# Nanobody design against a haloarchaeal methylase

The target is a pseudaminic acid biosynthesis-associated methylase from Halobacteria, possibly one domain of it: MTNRSKQYRYWNGEFGRRYWERHPTTVDGFDDLRTEQWGPGETQSEVMRRFVADIDRESDVLEVGCATGIQLEILSRLGFEDLFGVDFHRWALERAQRDRPALSPIEATATALPFRDGQFDLVFTNETLITVPPAKIDRVMAEIVRCSNEWIWGLEFHADEYTEIEWRGEDDLLWKTDFCERYLENHDLELVDAEVIEYRENDDLDGAFLLRKRDAT

The starting nanobody is: QVQLQESGGGLVQAGESLRLSCAASGGTFSRYGMGWFRQAPGKEREFVASISLSGSRTYAMDFVKGRFTISRDNSKNTLYLQMNSLKPEDTAVYYCAAARFYYRYQKESKYDYWGQGTQVTVSS

Predicted structure:
Amino acid sequence: MTNRSKQYRYWNGEFGRRYWERHPTTVDGFDDLRTEQWGPGETQSEVMRRFVADIDRESDVLEVGCATGIQLEILSRLGFEDLFGVDFHRWALERAQRDRPALSPIEATATALPFRDGQFDLVFTNETLITVPPAKIDRVMAEIVRCSNEWIWGLEFHADEYTEIEWRGEDDLLWKTDFCERYLENHDLELVDAEVIEYRENDDLDGAFLLRKRDAT
Amino acid sequence: QVQLQESGGGLVQAGESLRLSCAASGGTFSRYGMGWFRQAPGKEREFVASISLSGSRTYAMDFVKGRFTISRDNSKNTLYLQMNSLKPEDTAVYYCAAARFYYRYQKESKYDYWGQGTQVTVSS
């Protein structure tokens, strides 16, 4: 994502502001949205809890595309203390800094993360890879893999092949694919667990996956 | 392509227990979410239980919850269904099936590979 791209301009302009104004701003609100989407017994908090159950709570954690920090707050409630986030959506970061100042959100682009190799034990995305154009996805994934020392987690819209999503009359903003498979094809990673979560009232799918670097050393 | 073969079916009395096994070959078993389905005479095949790739998460339908336990041993490429407190209405052909992902609410269409089935008959 570059500062001149359509993605950067739209997500940092009025289009993005209107999106974030409608987005849930609390963990409980987001969990309610997920129950509406996925059905009874499924929330964002529960999905994250079960996927990170075996990850040491002393871990350093990075969210790429942290938005307002809801997912990082979920992890904080689960006992993680060393939580970091990056995003380029200025309005969302301003909201995160206001509402969750204990989190360390910074503005950065996902194609060039300002971190050292293996700086974090867990690097994760939530509905972030879907905002990355296909031409840049492999560069973003390489940065995520580079920054992780062990764990990579994702929860993203799922499709079997790259599919552009038209959203609010705009194209070239959102894409879905099998992001788990793309990580596995291009990087030496172990697939630890993976789920597809069906939307209750339509044919949409979310994919959640936990990956581990082979020889996590 | 993974191949699946069920075993362990048979005739039992109501209230007894039975353990089904599903042996996998020809692929990497640990990369599949697994499920058990059953089909009673004259009825559509129905979902029974599912288990995640690592075995860390399971789901079972209410009509077997507390009586049936799904498990897997990835080192042996084997899926299990422990069936306790069997009832005559549990009589069916039981199938194991494999999917690329774990699906909590499991439509048959999400499973790419199927075993041939094993008969379980529960007499009253």
């Amino acid at each position: 994502m570059t500062n001149r791209s359509k993605q950067y301009r739209y997500w940092n302009g009025e289009f993005g502001r209107r999106y974030w104004e409608r987005h849930p701003t609390t963990v409980d609100g987001f969990d309610d949205l997920r129950t509406e989407q996925w059905g009874p017994g499924e929330t964002q908090s529960e999905v994250m809890r079960r996927f990170v159950a075996d990850i040491d709570r002393e871990s350093d954690v990075l969210e790429v595309g942290c938005a307002t920090g809801i997912q990082l707050e979920i992890l904080s409630r689960l006992g993680f203390e060393d939580l970091f986030g990056v995003d380029f959506h200025r309005w969302a970061l301003e909201r995160a800094q206001r509402d969750r100042p204990a989190l360390s959100p910074i503005e950065a682009t996902a194609t060039a993360l300002p971190f050292r190799d293996g700086q974090f034990d867990l690097v994760f995305t939530n509905e972030t890879l879907i905002t990355v154009p296909p031409a840049k996805i492999d560069r973003v994934m390489a940065e995520i893999v580079r920054c992780s020392n062990e764990w990579i987690w994702g929860l993203e819209f799922h499709a079997d092949e790259y599919t552009e999503i038209e959203w609010r009359g705009e194209d070239d903003l959102l894409w879905k694919t099998d992001f788990c498979e793309r990580y596995l094809e291009n990087h030496d990673l172990e697939l630890v667990d993976a789920e597809v979560i069906e939307y209750r009232e339509n044919d949409d799918l979310d994919g959640a996956f936990l990956l581990r670097k082979r020889d996590a050393t | 392509q993974v191949q699946l073969q069920e075993s362990g079916g048979g005739l039992v009395q109501a209230g007894e227990s039975l353990r089904l096994s599903c042996a996998a070959s020809g692929g990497t078993f640990s990369r599949y979410g697994m499920g058990w389905f059953r089909q009673a005479p004259g009825k559509e095949r129905e979902f029974v239980a599912s288990i995640s790739l690592s075995g860390s998460r399971t789901y079972a339908m209410d009509f077997v919850k507390g009586r049936f336990t799904i498990s897997r041993d990835n080192s042996k490429n084997t899926l299990y269904l422990q069936m306790n407190s069997l009832k005559p209405e549990d009589t069916a052909v039981y199938y194991c099936a494999a999917a690329r992902f774990y699906y909590r609410y499991q439509k048959e269409s999400k499973y790419d590979y199927w075993g041939q089935g094993t008969q379980v008959t529960v007499s009253s």

The site centers on an acidic target strand from Leu191 to Glu198, with Glu42, Arg50, His158, Asp178, Cys180, Glu181 and Leu184 nearby. Numbering is sequential along each chain, without an antibody scheme. Mutated residues are always the binder's, and the partners they touch are the target's. All structures and outcomes here come from a structural model and are unverified by experiment.

## CDR3, CDR2 and the acidic strand

Phe101 in CDR3 packs against target His158, Ala194, Glu195 and Val196. What does Phe101 to Tyr do?

Prediction: Predicted affinity rises sharply, making this variant the running best. The ring keeps most of its neighbors, adds Cys180 and hydrogen-bonds to Asp178. The hydroxyl probably anchors it at the site's polar edge.

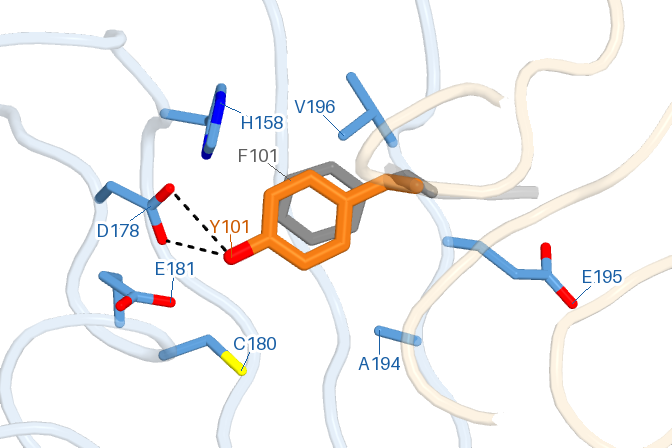
Phe101 to Tyr near His158, Asp178 and Val196, with the old side chain gray, the new one orange and target residues blue. Throughout, dashed lines are the polar contacts of just the one model drawn; the text goes by what most predictions agree on, which may be fewer bonds.

Leu53 in CDR2 rests on Leu191, Asp193 and Ala194, while Arg100 forms salt bridges with Asp178 and Glu181. How do Leu53 to Asn and Arg100 to Lys fare?

Prediction: The pair is predicted to boost binding, and both carry forward. Lys100 keeps the salt bridges, while Asn53 only grazes the strand. These contacts explain neither the gain nor which mutation supplies it.

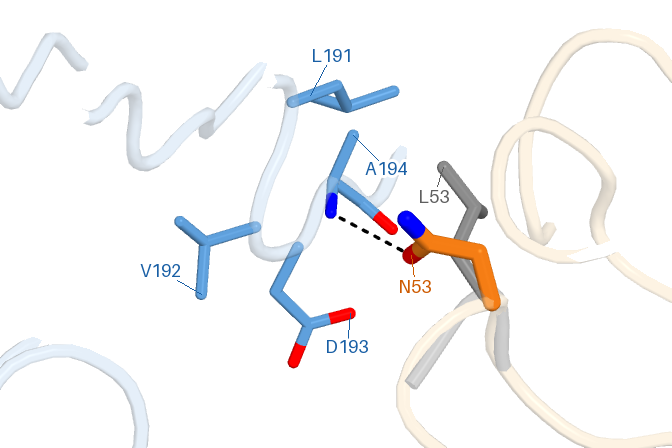
Leu53 to Asn beside target Leu191, Asp193 and Ala194.

Ser54 hydrogen-bonds to Asp193, and Arg57 pairs with Glu42 and Glu195 despite lying near the target's Arg50. What follows from Ser54 to Asp with Arg57 to Ile?

Prediction: The calculation strongly disfavors this variant. Asp54 puts negative charge beside Asp193, and Ile57 gives up the salt bridges. Either could be costly on an acidic surface.

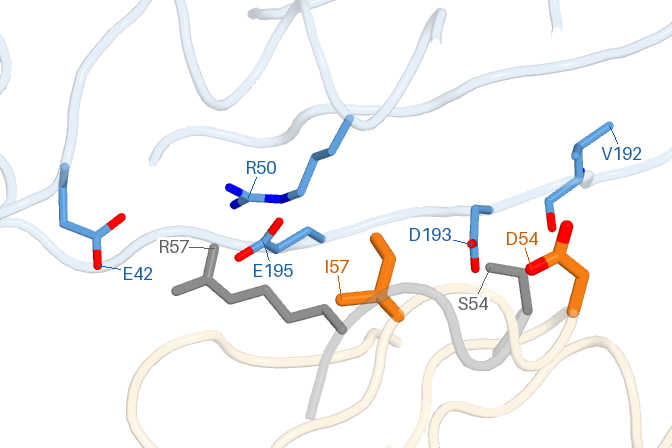
Ser54 to Asp and Arg57 to Ile near target Glu42, Asp193 and Glu195.

## Across the binding loops

Gly33 in CDR1 has no steady target contact. Does Gly33 to Ala matter?

Prediction: It is predicted to be harmless but brings no clear gain, so it is not kept. Ala33 also stays off the target, although binder Lys100 loses its bridge to Glu181.

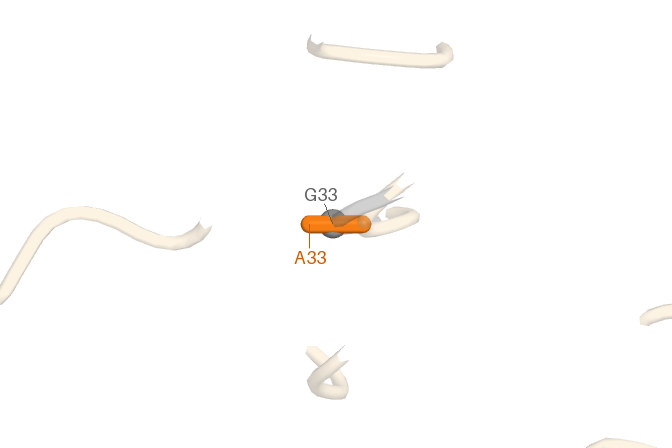
Gly33 to Ala, with no target residue close enough to draw.

Lys100 pairs with Asp178 and Glu181, and Tyr101 hydrogen-bonds to Asp178. What if Lys100 to Arg and Tyr101 to Phe restore the starting residues?

Prediction: Predicted affinity falls steeply, and the model cannot place the binder reliably. The missing hydroxyl is a likely contributor, given the first variant, but the two reversions are not separated here.

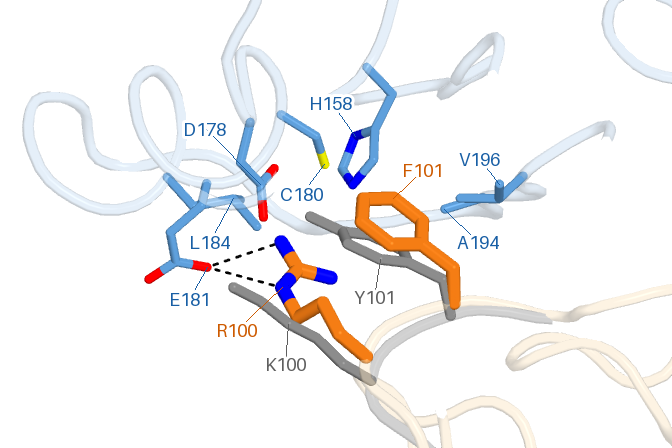
Lys100 to Arg and Tyr101 to Phe near target His158, Asp178 and Glu181.

Arg31 lies against Leu191, Ser52 brushes Asp193 and Ala194, and Arg57 bridges to Glu42 and Glu195. What comes of Arg31 to Leu, Ser52 to Thr and Arg57 to Gly?

Prediction: Together they are predicted to diminish binding greatly. Leu31 still meets Leu191 and Thr52 hydrogen-bonds to Asp193, but Gly57 has no lasting contact. Losing Arg57 is again a plausible cause, though not an isolated one.

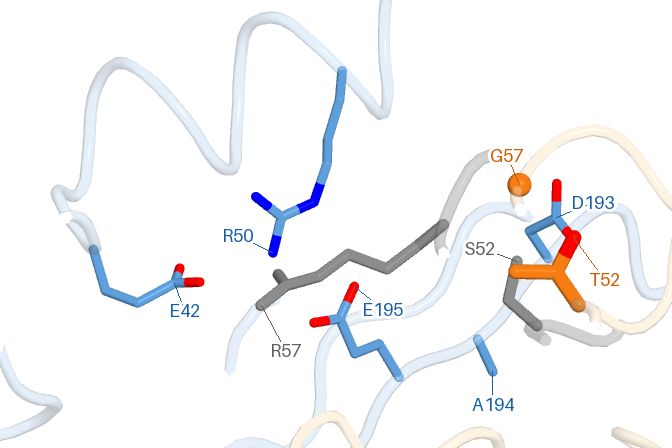
Ser52 to Thr and Arg57 to Gly near target Glu42, Asp193 and Glu195.

## CDR3 along the strand

Tyr102 lies against Glu195 and makes a backbone hydrogen bond with Val196. How does Tyr102 to Arg compare?

Prediction: Predicted affinity decreases sharply. Arg102 keeps the backbone bond and even adds a salt bridge to Glu195, so the contacts alone do not explain the drop. A flat, rigid ring may fit here better than a flexible charged chain.

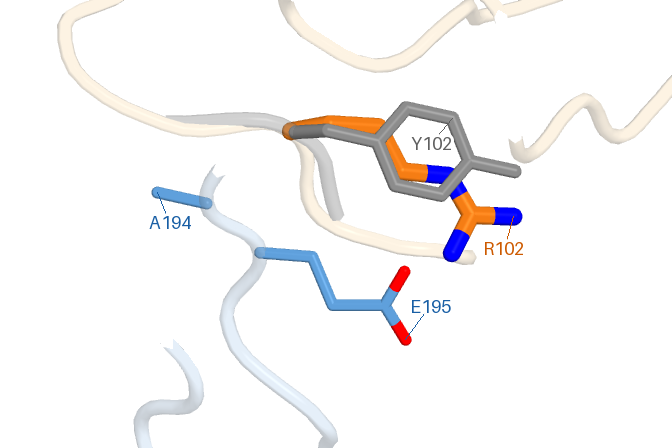
Tyr102 to Arg beside target Ala194 and Glu195.

Ser56 hydrogen-bonds to Asp193, Tyr103 covers Val196 and Glu198, and Arg104 pairs with Glu42. What about Ser56 to Gln, Tyr103 to Arg and Arg104 to Asp?

Prediction: This variant is heavily disfavored by the calculation. The binder shifts, Gln56 loses the hydrogen bond, Arg103 lands near the target's like-charged Arg50, and Asp104 makes no steady contact. The cost may be shared.

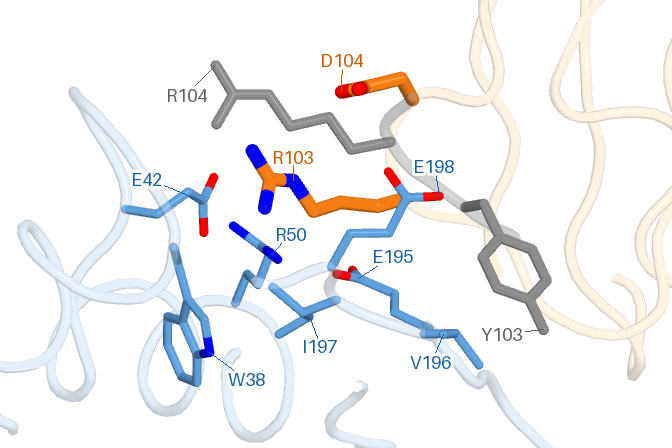
Tyr103 to Arg and Arg104 to Asp near target Glu42, Arg50, Val196 and Glu198.

Ser52 skims Asp193 and Ala194, while Tyr102 and Tyr103 lie along Glu195, Val196 and Glu198. What happens with Ser52 to Phe, Tyr102 to Asn and Tyr103 to Val?

Prediction: The set is predicted to be very harmful. Phe52 reaches Glu195 and Asn102 adds hydrogen bonds, but Val103 loses touch with the target, and binder Ser54 and Ser56 stop bonding to Asp193. The new contacts apparently cannot replace the old ones.

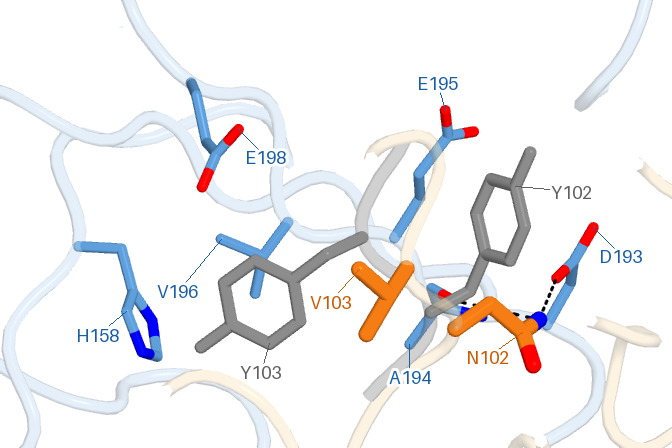
Tyr102 to Asn and Tyr103 to Val along target Asp193 to Glu198.

Arg104 forms a salt bridge with Glu42, whereas Gly33 and Tyr111 have no steady partners. What do Gly33 to Ala, Arg104 to Gly and Tyr111 to Phe do?

Prediction: Predicted affinity increases, and all three join the running best. None of the new residues holds a target contact, but binder Ser52 and the Asn53 backbone gain hydrogen bonds to Asp193, while Lys100 lets go of Glu181. Ala33 alone was neutral, so the gain probably involves the other mutations, perhaps through loop shape.

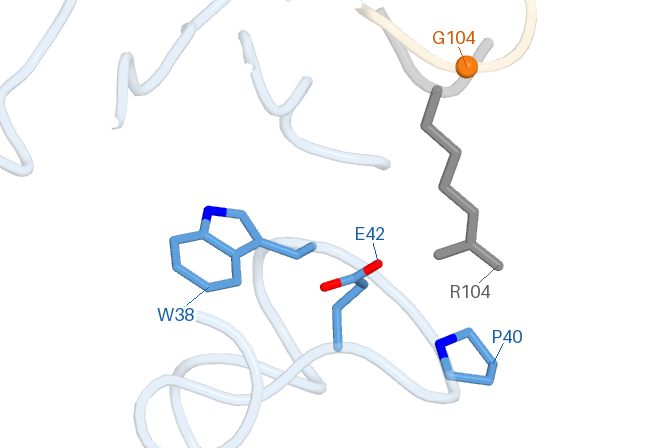
Arg104 to Gly near target Trp38, Pro40 and Glu42.

Tyr103 packs against Val196 and Glu198. How does Tyr103 to Lys perform?

Prediction: It is predicted to diminish binding. Lys103 touches the same residues and forms a salt bridge with Glu198. An exposed charge pair may be worth less than a broad ring over the strand.

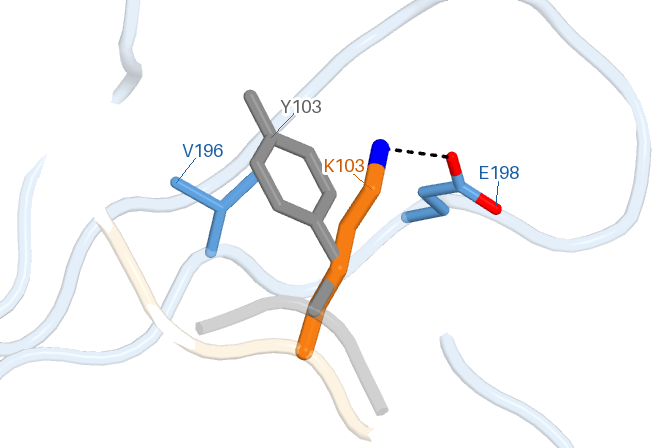
Tyr103 to Lys beside target Val196 and Glu198.

## Positions 101 and 102

Ser30 lightly touches Leu191, and Tyr101 sits among His158, Asp178, Cys180, Ala194 and Val196. What results from Ser30 to Arg with Tyr101 to Gly?

Prediction: Predicted affinity falls a long way, and no dependable binding position emerges. Removing the ring and its hydroxyl is the likelier cause, though Arg30 is not tested alone.

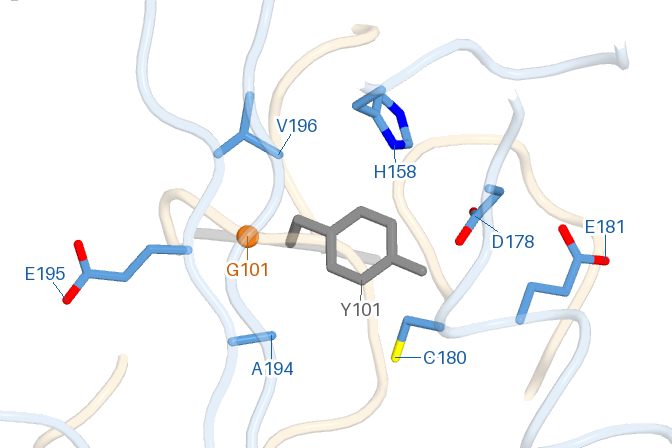
Tyr101 to Gly near target His158, Asp178, Cys180 and Val196.

Ser56 bonds to Asp193, while Lys100 and Tyr101 both engage Asp178. What is the effect of Ser56 to Ala, Lys100 to Ser and Tyr101 to Lys?

Prediction: The calculation strongly disfavors the trio. Ala56 and Ser100 lose those interactions. Lys101 bridges to Asp178 and Glu181 but leaves His158, Ala194 and Val196, suggesting that charge cannot stand in for the ring's packing.

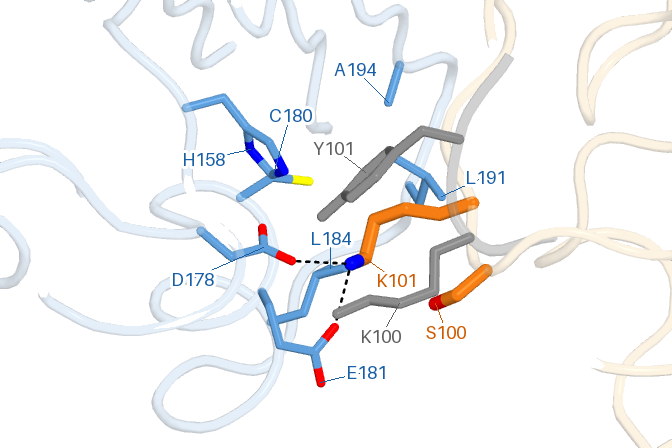
Lys100 to Ser and Tyr101 to Lys near target Asp178, Glu181 and Leu184.

Tyr102 contacts Glu195 through its side chain and Val196 through its backbone. What does Tyr102 to Ala change?

Prediction: Predicted affinity decreases greatly. The backbone bond survives, but the packing on Glu195 disappears. Taken with the arginine result, this points to the tyrosine ring itself as valuable.

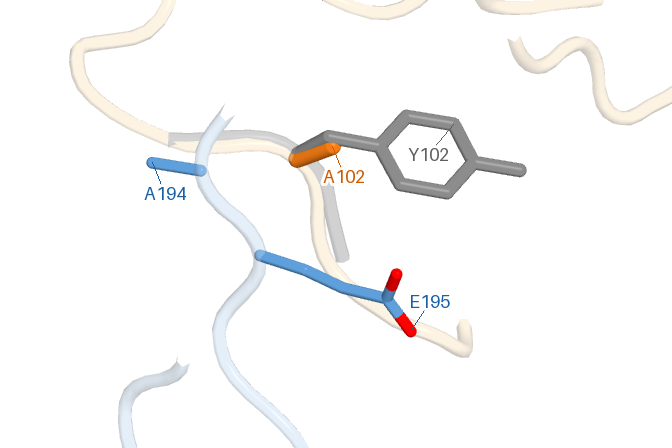
Tyr102 to Ala beside target Ala194 and Glu195.

Tyr101 packs between His158, Cys180, Ala194 and Val196 and bonds to Asp178. How does Tyr101 to Trp fare?

Prediction: The mutation is predicted to be harmful. Trp101 retains these contacts and adds Glu195 and Gly207, so lost contacts are not the explanation. The larger ring may simply fit less comfortably.

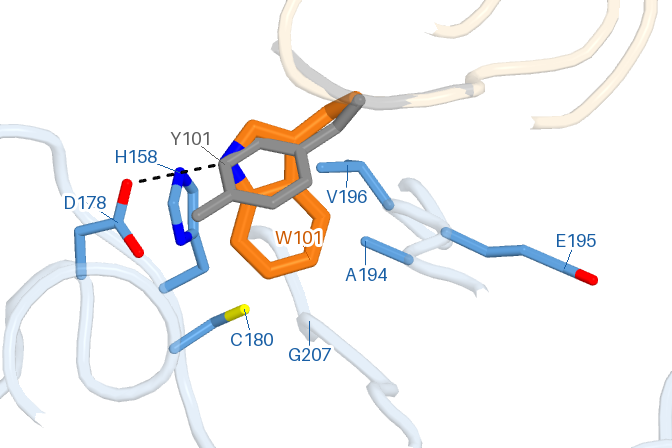
Tyr101 to Trp near target His158, Asp178, Val196 and Gly207.

## What the target wants

The best design overall carries Ala33, Asn53, Lys100, Tyr101, Gly104 and Phe111. Its interface is modelled with confidence, and the calculation strongly favors it over the start.

Its sequence is: QVQLQESGGGLVQAGESLRLSCAASGGTFSRYAMGWFRQAPGKEREFVASISNSGSRTYAMDFVKGRFTISRDNSKNTLYLQMNSLKPEDTAVYYCAAAKYYYGYQKESKFDYWGQGTQVTVSS

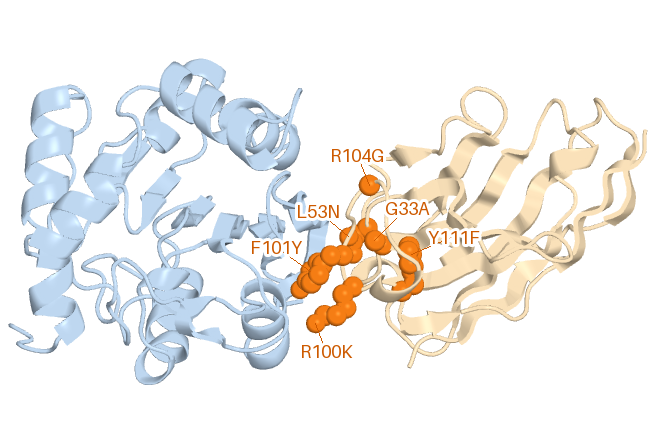
The final complex, with the target pale blue, the binder pale orange and side chains that differ from the start as orange spheres.

The predictions favor a row of tyrosines in CDR3. Tyr101 combines packing with a hydrogen bond to target Asp178 and outperforms both phenylalanine and tryptophan. Tyr102 covers Glu195 while its backbone pairs with Val196, and Tyr103 covers Val196 and Glu198.

In CDR2, the favored design surrounds target Asp193 with small polar donors: Ser52, Ser54, Ser56 and the backbone of Asn53. It also keeps positive charges at binder positions 31, 57 and 100, facing Glu181, Glu195 and Asp178 respectively. Support for these choices is looser, since none was changed alone. The salt bridge from binder position 104 to Glu42 appears dispensable.

The predictions argue against shrinking the tyrosines or trading them for basic residues, even when a salt bridge results. More tentatively, they discourage negative charge beside Asp193 and the removal of binder Arg57.